The target was a SnoaL-like domain protein from Paracoccaceae, and the sequence used may represent one domain of it. Its site combined a helical face bearing two tryptophans with neighbouring strands and loops. The binder was a helical miniprotein of 90 residues. All structures and binding changes described here were predicted by computation, and none was observed experimentally.

Target sequence: MTTEEIAKKLCEHCRNHTEAQGLEELYAETAESIEAMSPEGQSPISKGRAAIQAKHDWWSEAMEVHSFDLEGPFVHDNQFAVVFDIDCTDKASGQRWHAKEVGLYVVSEGKIVKESFFMAPMG

Starting binder sequence: GFYLLMLYLTLKGLKKQAKKAKKKYKDDPDVEKIEKKVERLLKNLKYIPAKEIFDELYDIVDEMKKYGDFDDQADAFKKKIKKMKKILGQ

Modelled complex:
């Protein structure tokens, strides 16, 4: 698959809430997910599809999504970006959060090998 | 950023609950102590070691249990904290 084909399928999976299928289909087994920030002493990197899936499962369990929209994909060479607009509530605390998040993806040998997330400032 | 966001939202929720308890139990020094713990964690969230953050979160939830109708939320907070610990390898 080309970078453009991968980017389109990723966005389709996001819109359809089939991210687990997208992870199996589109990601390299050794793919890395990089957070913008982590607590002191905690690596921002999750390695492998299993670790990435665990993060997605946790997010889905913890958050109630009110609306989800995306812009893109924006493709350049072997990379693409997607802008997510997420309005959700943390179920445990009742705290609502509405903001944009950017995902930047690197493709190698027909698979996503790296994803990096960027968030608007909190507050 | 998702890990810090999730901690941030948890702490904001605890801050809201501490403020509710402060209104109901005016001048209770234990409620004021809880509020200060939450504020310290929020202010220093990205500089405090993950283990300390999780230990403090459990302590705060347990202390909050004696105020109002927090019991149902306490279980939800503890479940969220436990899952975060598992994912972060803590």
């Amino acid at each position: 698959m080309t970078t453009e084909e991968i980017a389109k399928k990723l966005c389709e999976h996001c819109r359809n809430h089939t991210e687990a299928q997208g992870l199996e289909e589109l990601y390299a087994e050794t793919a890395e997910s990089i957070e913008a920030m982590s607590p002191e002493g905690q690596s921002p990197i999750s390695k492998g599809r299993a670790a990435i899936q665990a993060k997605h499962d946790w997010w889905s369990e913890a958050m109630e999504v009110h609306s989800f929209d995306l812009e893109g994909p924006f493709v350049h060479d072997n990379q693409f970006a997607v802008v997510f607009d997420i309005d959700c509530t943390d179920k445990a605390s009742g705290q609502r959060w509405h903001a944009k998040e950017v995902g930047l993806y690197v493709v190698s040998e027909g698979k996503i090998v790296k994803e990096s997330f960027f968030m608007a400032p909190m507050g | 950023g998702f890990y810090l966001l999730m901690l941030y939202l948890t702490l904001k929720g605890l801050k809201k609950q501490a403020k509710k308890a402060k209104k109901k139990y005016k001048d209770d020094p234990d409620v004021e102590k809880i509020e200060k713990k939450v504020e310290r964690l929020l202010k220093n969230l990205k500089y405090i070691p993950a283990k300390e953050i999780f230990d403090e979160l459990y302590d705060i939830v347990d202390e909050m249990k004696k105020y109002g109708d927090f019991d149902d939320q306490a279980d939800a907070f503890k479940k969220k904290i436990k899952k975060m610990k598992k994912i972060l390898g803590q």

Initially, the binder's N-terminus and first helix lay against target Glu35, Met37, Pro39, Trp58, Trp59 and Trp97. Its fourth helix contacted target Trp58, Gln42 and the segment from Asp90 to Ser93. Each variant was made from the best design so far, termed the working design, and compared with it.

The first edit, L88F, replaced a leucine in the binder's fourth helix that lay against target Gln42 and formed a backbone hydrogen bond with it. Predicted affinity came out about even with the starting design, which was retained. The phenylalanine kept that bond and also reached target Pro39 and Trp58, suggesting room for a ring but little benefit from it.

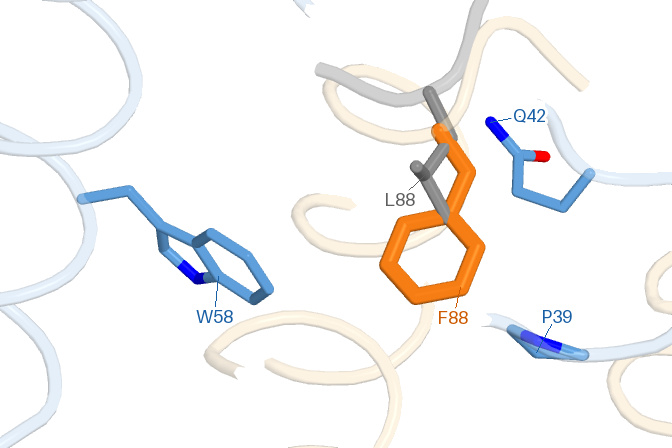
L88F beside target Pro39, Gln42 and Trp58, with the old side chain in gray, the new one in orange and target residues in blue. Only one of the repeated predictions is pictured each time, with dashes for its possible hydrogen bonds; only those that persist from model to model count as bonds in the text.

F2A/Y3F/L4G altered the binder's N-terminus, where Phe2 touched target Glu35 and Trp59, Tyr3 touched Glu35, Lys55 and Trp58, and Leu4 touched Met37 and Pro39. Under these edits, predicted binding was better, and the variant became the working design. The binder shifted, placing Ala2 against target Lys55 and Trp59, while Phe3 and Gly4 both made backbone hydrogen bonds to target Glu35. Reduced bulk may have let this end settle more comfortably, although no edit could be credited individually.

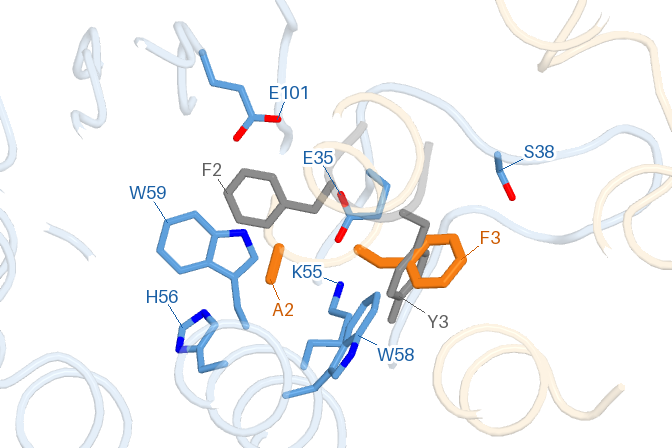
Y3F and F2A near target Glu35, Lys55, Trp58 and Trp59.

In K46Y/Q73W/Q90N, the binder's original Lys46 grazed target residues Ser38 to Glu40, Gln73 rested on target Ser93, and Gln90 hydrogen-bonded to target Gln42. Predicted affinity fell sharply, and the edits were discarded. No reliable complex was obtained. Placing two large aromatics beside target loops or shortening a hydrogen-bonding side chain could each have contributed.

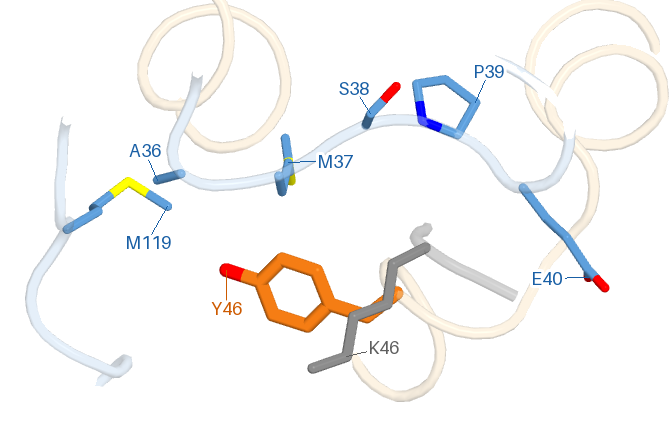
K46Y beside the target loop containing Met37, Ser38, Pro39 and Glu40.

M84V changed a methionine in the binder's fourth helix that leaned on target Trp58. It was likely a major setback for binding and was not kept. The model could not place the binder with confidence. Valine is shorter, branched near the backbone and less suited to helices, so it probably could not reproduce methionine's fit against the indole ring.

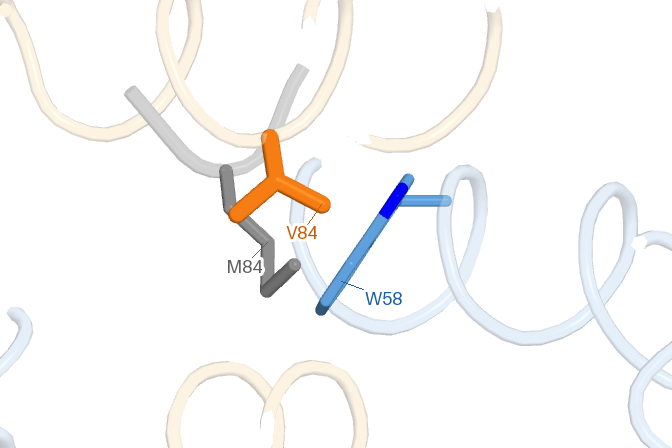
M84V next to target Trp58.

L9V/Y47F/M84K involved binder Leu9, which contacted target Trp97, Tyr47, which brushed target Glu40, and again Met84 on target Trp58. Modelled affinity came out far behind the working design, which stood. The binding arrangement was uncertain. Shortening the leucine and introducing a charge at position 84 may both have weakened nonpolar contacts with the tryptophans, but their effects were not separated.

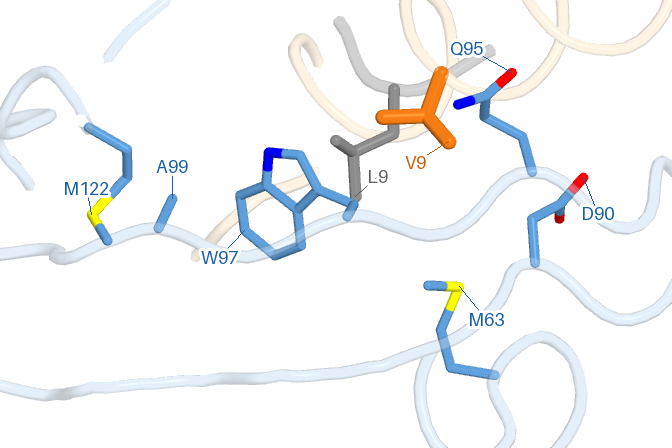
L9V among target Met63, Asp90, Gln95 and Trp97.

L88M replaced the binder leucine that now touched target Pro39 as well as Gln42. Predicted binding was essentially unaffected, and leucine was retained. Methionine preserved both contacts and the backbone hydrogen bond, as might be expected of a similarly sized nonpolar side chain.

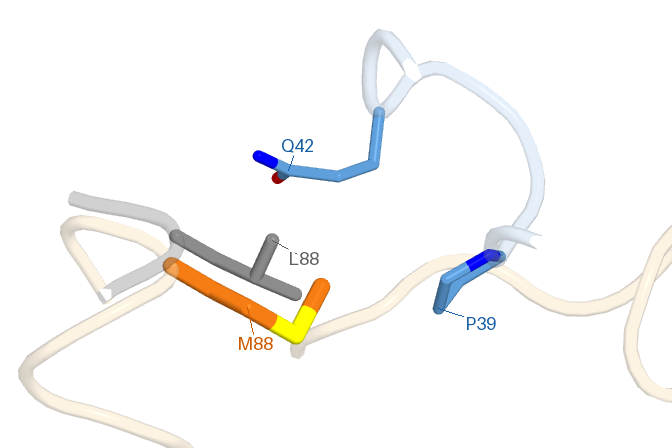
L88M beside target Pro39 and Gln42.

G4M added a side chain near the start of the binder's first helix, where glycine offered only a backbone hydrogen bond to target Glu35. Predicted affinity rose, and the edit was carried forward. The binder shifted again, with Met4 lying along target Met37, Ser38 and Pro39, and binder Leu5 regaining contact with target Trp97. The flexible nonpolar chain probably covered loop surface that glycine had left bare, and methionine also favors a helix more than glycine does.

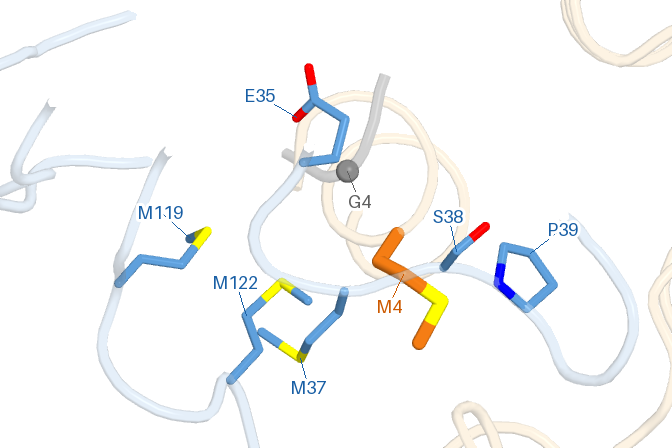
G4M near target Glu35, Met37, Ser38 and Pro39.

F77Y added a hydroxyl to a ring in the binder's fourth helix that rested on target Ser93. The predicted effect on binding was negligible, so the edit was not adopted. Tyrosine made the same contact, and its hydroxyl formed no new hydrogen bond with the target.

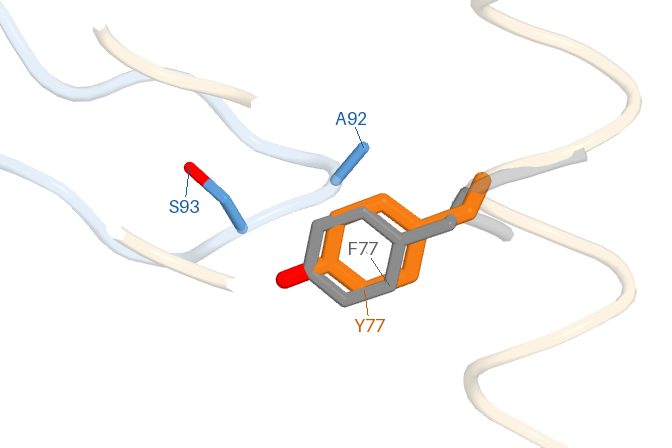
F77Y beside target Ala92 and Ser93.

F3Q/L7W/L88R/Q90K altered both ends of the binder. Phe3 had contacted target Glu35, Lys55 and Trp58, Leu7 had skimmed target Pro39, and Leu88 and Gln90 had both engaged target Gln42. Computed affinity came out far behind, and the variant was dropped. No dependable binding mode emerged. Loss of the ring at position 3 was one plausible cause, alongside the added bulk and positive charge.

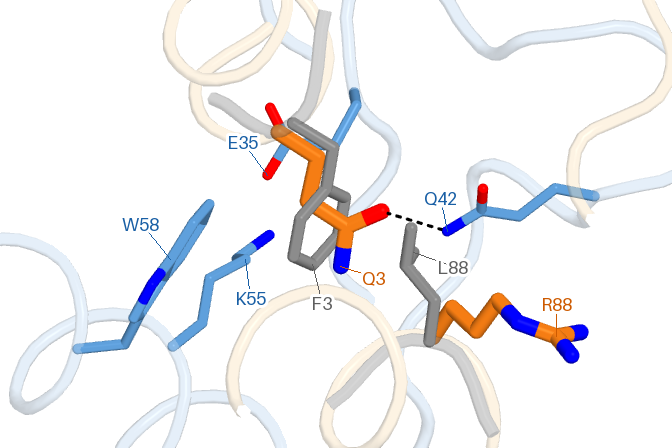
F3Q and L88R near target Glu35, Gln42, Lys55 and Trp58.

K12S/I48L/L88R replaced binder Lys12, which lay on target Gln95, Ile48, at the margin of target Pro39 and Glu40, and Leu88, beside target Gln42. Under these edits, predicted binding was much worse, and none was kept. Ser12 still touched target Gln95, Leu48 formed a backbone hydrogen bond with target Glu40, and Arg88 bonded to the backbone of target Ser43. Binder Gly1 lost its bond to target Glu35, and binder Lys80 lost its packing against target Asp90. These modest changes did not clearly explain so large a decline.

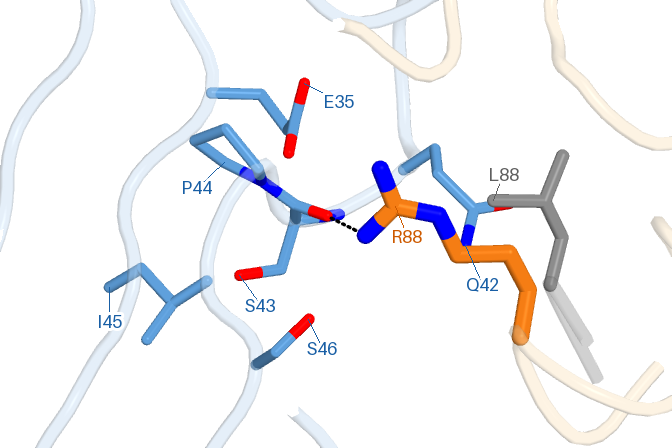
L88R near target Glu35, Gln42, Ser43 and Pro44.

A76V enlarged a residue in the binder's fourth helix that faced target Ala92. Predicted affinity stayed about level, and alanine was retained. Valine touched the same residue, while binder Lys80 no longer packed against target Asp90. The extra bulk apparently found nothing further to cover.

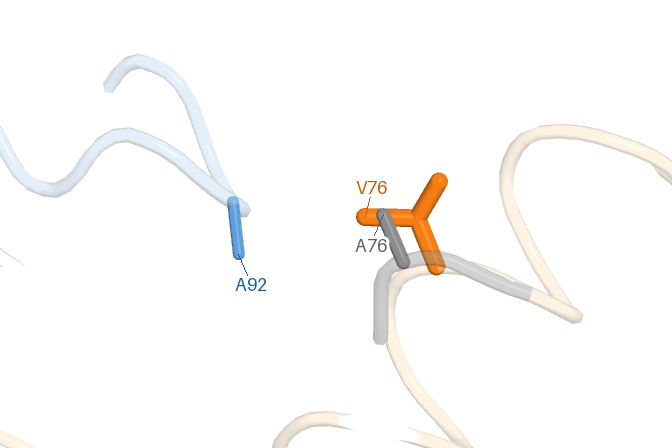
A76V opposite target Ala92.

In K16L/I48D/F77W/L88Q, binder Lys16 and Ile48 had only marginal contacts, the former with target Gln95 and the latter with Pro39 and Glu40. Binder Phe77 and Leu88 rested on target Ser93 and Gln42, respectively. The combination was likely a severe setback for binding and was discarded. The complex could not be modelled reliably. An aspartate near target Glu40 may have been repelled, and glutamine removed nonpolar character at position 88, but neither effect was isolated.

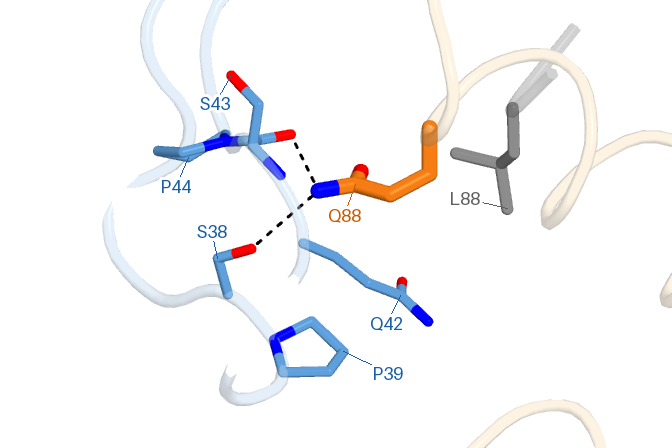
L88Q near target Ser38, Pro39, Gln42 and Ser43.

A2L/F3Y/M4W enlarged three consecutive binder residues. Ala2 had touched target Glu35 and Trp59, Phe3 had touched Glu35, Lys55 and Trp58, and Met4 had covered Met37 to Pro39. Predicted affinity came out far behind, leaving the working design unchanged. Leu2 added a contact with target Lys55, but Tyr3 left the ring's former partners for target Ser38 and Pro39, and Trp4 traded target Pro39 for Met122. The combined bulk probably crowded this end of the interface.

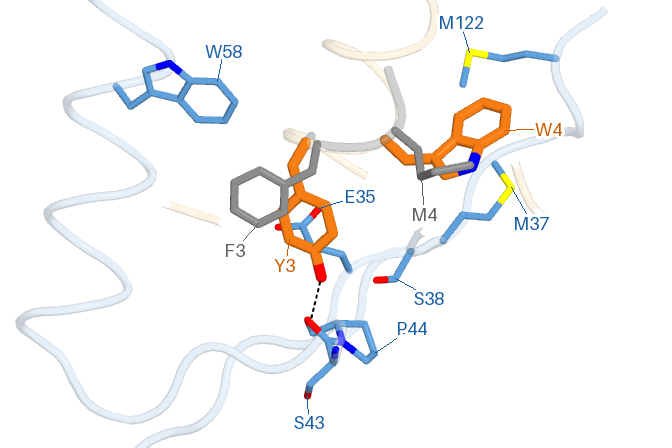
F3Y and M4W near target Glu35, Met37, Ser38, Trp58 and Met122.

A2I/Y8I/P49K changed binder Ala2, beside target Glu35 and Trp59, Tyr8, on target Met122, and Pro49, a loop residue just reaching target Glu40. Predicted binding was worse, and the edits were set aside. Ile2 extended to target Lys55 and Trp58, while Ile8 and Lys49 kept their predecessors' partners. Crowding at position 2, a smaller surface at position 8 or a looser loop could have been responsible.

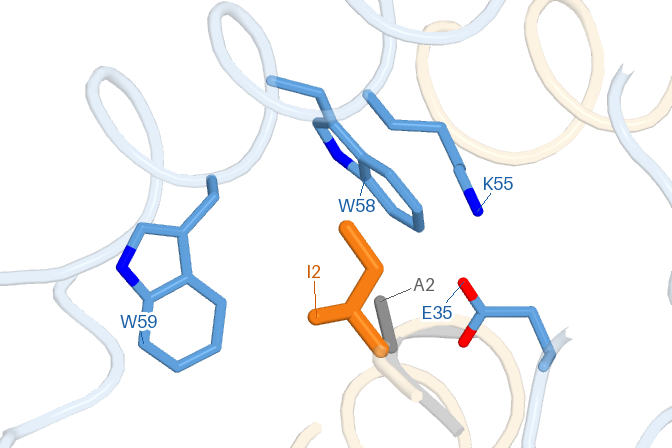
A2I among target Glu35, Lys55, Trp58 and Trp59.

A2F restored the starting residue in place of the binder alanine that contacted target Glu35 and Trp59. Predicted affinity fell, so alanine stayed. The ring reached target Lys55 and Trp58, but neighbouring binder Phe3 lost its contact with target Glu35. This single edit suggested that bulk at position 2 disturbed the adjacent fit despite adding contacts, consistent with the leucine and isoleucine variants.

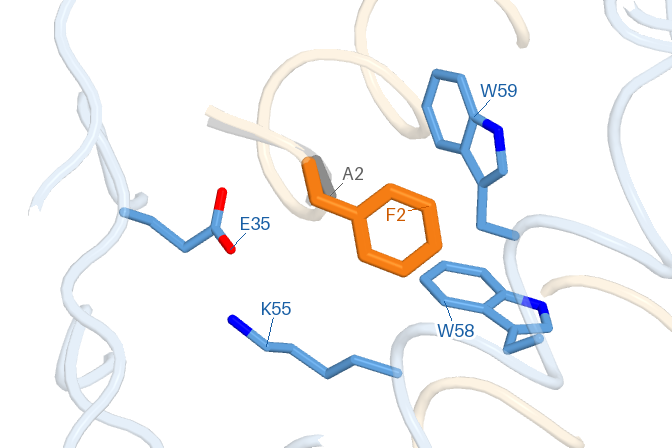
A2F among target Glu35, Lys55, Trp58 and Trp59.

G1S/F3Y/F77Y/L88Y replaced binder Gly1, whose backbone bonded to target Glu35, and Phe3, which lay against target Glu35, Lys55 and Trp58. It also changed binder Phe77 on target Ser93 and Leu88 on target Gln42. The set was likely an improvement in binding and became the working design. Ser1 hydrogen-bonded to target Glu35 and the Ala36 backbone and touched Phe117. Tyr3 moved toward target Pro39 and hydrogen-bonded to Gln42, while Tyr88 took over the contacts with target Lys55 and Trp58, and Tyr77 stayed on target Ser93. Binder Ala50 and Gln90 lost their hydrogen bonds to the target. The new polar contacts and the complementary placement of Tyr3 and Tyr88 may explain the gain, though only F77Y had been tested alone, with little effect.

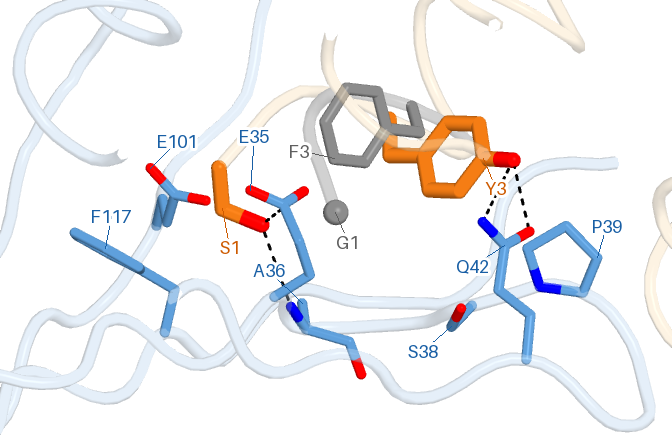
F3Y and G1S near target Glu35, Ala36, Pro39, Gln42 and Phe117.

K12R exchanged one basic residue for another in the binder's first helix, where lysine lay against target Gln95. Predicted affinity came out about even, and lysine was kept. Arginine added hydrogen bonds to target Gln95 and the Arg96 backbone, which perhaps only replaced bonds otherwise made with water.

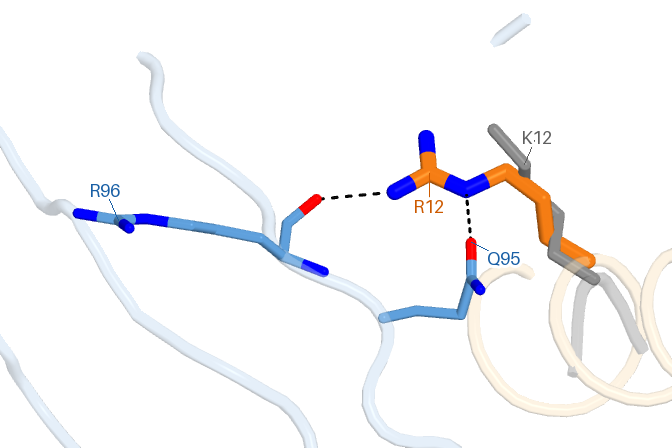
K12R beside target Gln95 and Arg96.

The best design overall was therefore the G1S/F3Y/F77Y/L88Y variant, which differed from the start by G1S/F2A/L4M/F77Y/L88Y, position 3 having returned to tyrosine. Its predicted binding was far better than that of the starting design, and its interface was modelled with confidence.

Final binder sequence: SAYMLMLYLTLKGLKKQAKKAKKKYKDDPDVEKIEKKVERLLKNLKYIPAKEIFDELYDIVDEMKKYGDFDDQADAYKKKIKKMKKIYGQ

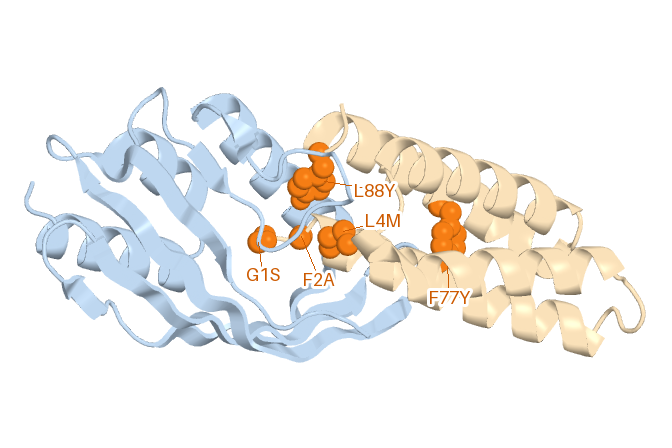
The whole final complex, with the target in pale blue, the binder in pale orange and side chains that differ from the start as orange spheres.

Overall, the predictions favored a binder whose N-terminus fitted closely around target Glu35. Single edits supported a small residue at binder position 2, alanine rather than phenylalanine, and a flexible nonpolar methionine rather than glycine at position 4, against target Met37 to Pro39. Serine at position 1 and tyrosines at positions 3 and 88 were favored as a group, supplying hydrogen bonds to target Glu35 and Gln42 and aromatic cover for Pro39, Lys55 and Trp58.

The target's tryptophans were best served by nonpolar partners. Binder Met84 on target Trp58 could not be shortened to valine without a large predicted loss. Binder Leu5, Met6, Leu9 and Ile87 completed the cover of target Trp58, Trp59 and Trp97, and binder Lys80 and Lys83 formed salt bridges with target Asp90 and Glu61, although none of these was tested individually. Conservative edits at binder positions 12, 76 and 77 made little predicted difference.

The predictions argued against bulk at binder position 2 and against replacing Met84. Less certainly, because these edits came only in combinations, they disfavored glutamine at position 3, tryptophan at position 4, and arginine or glutamine at position 88. They favored side chains that fitted without displacing their neighbours over those that merely added contacts.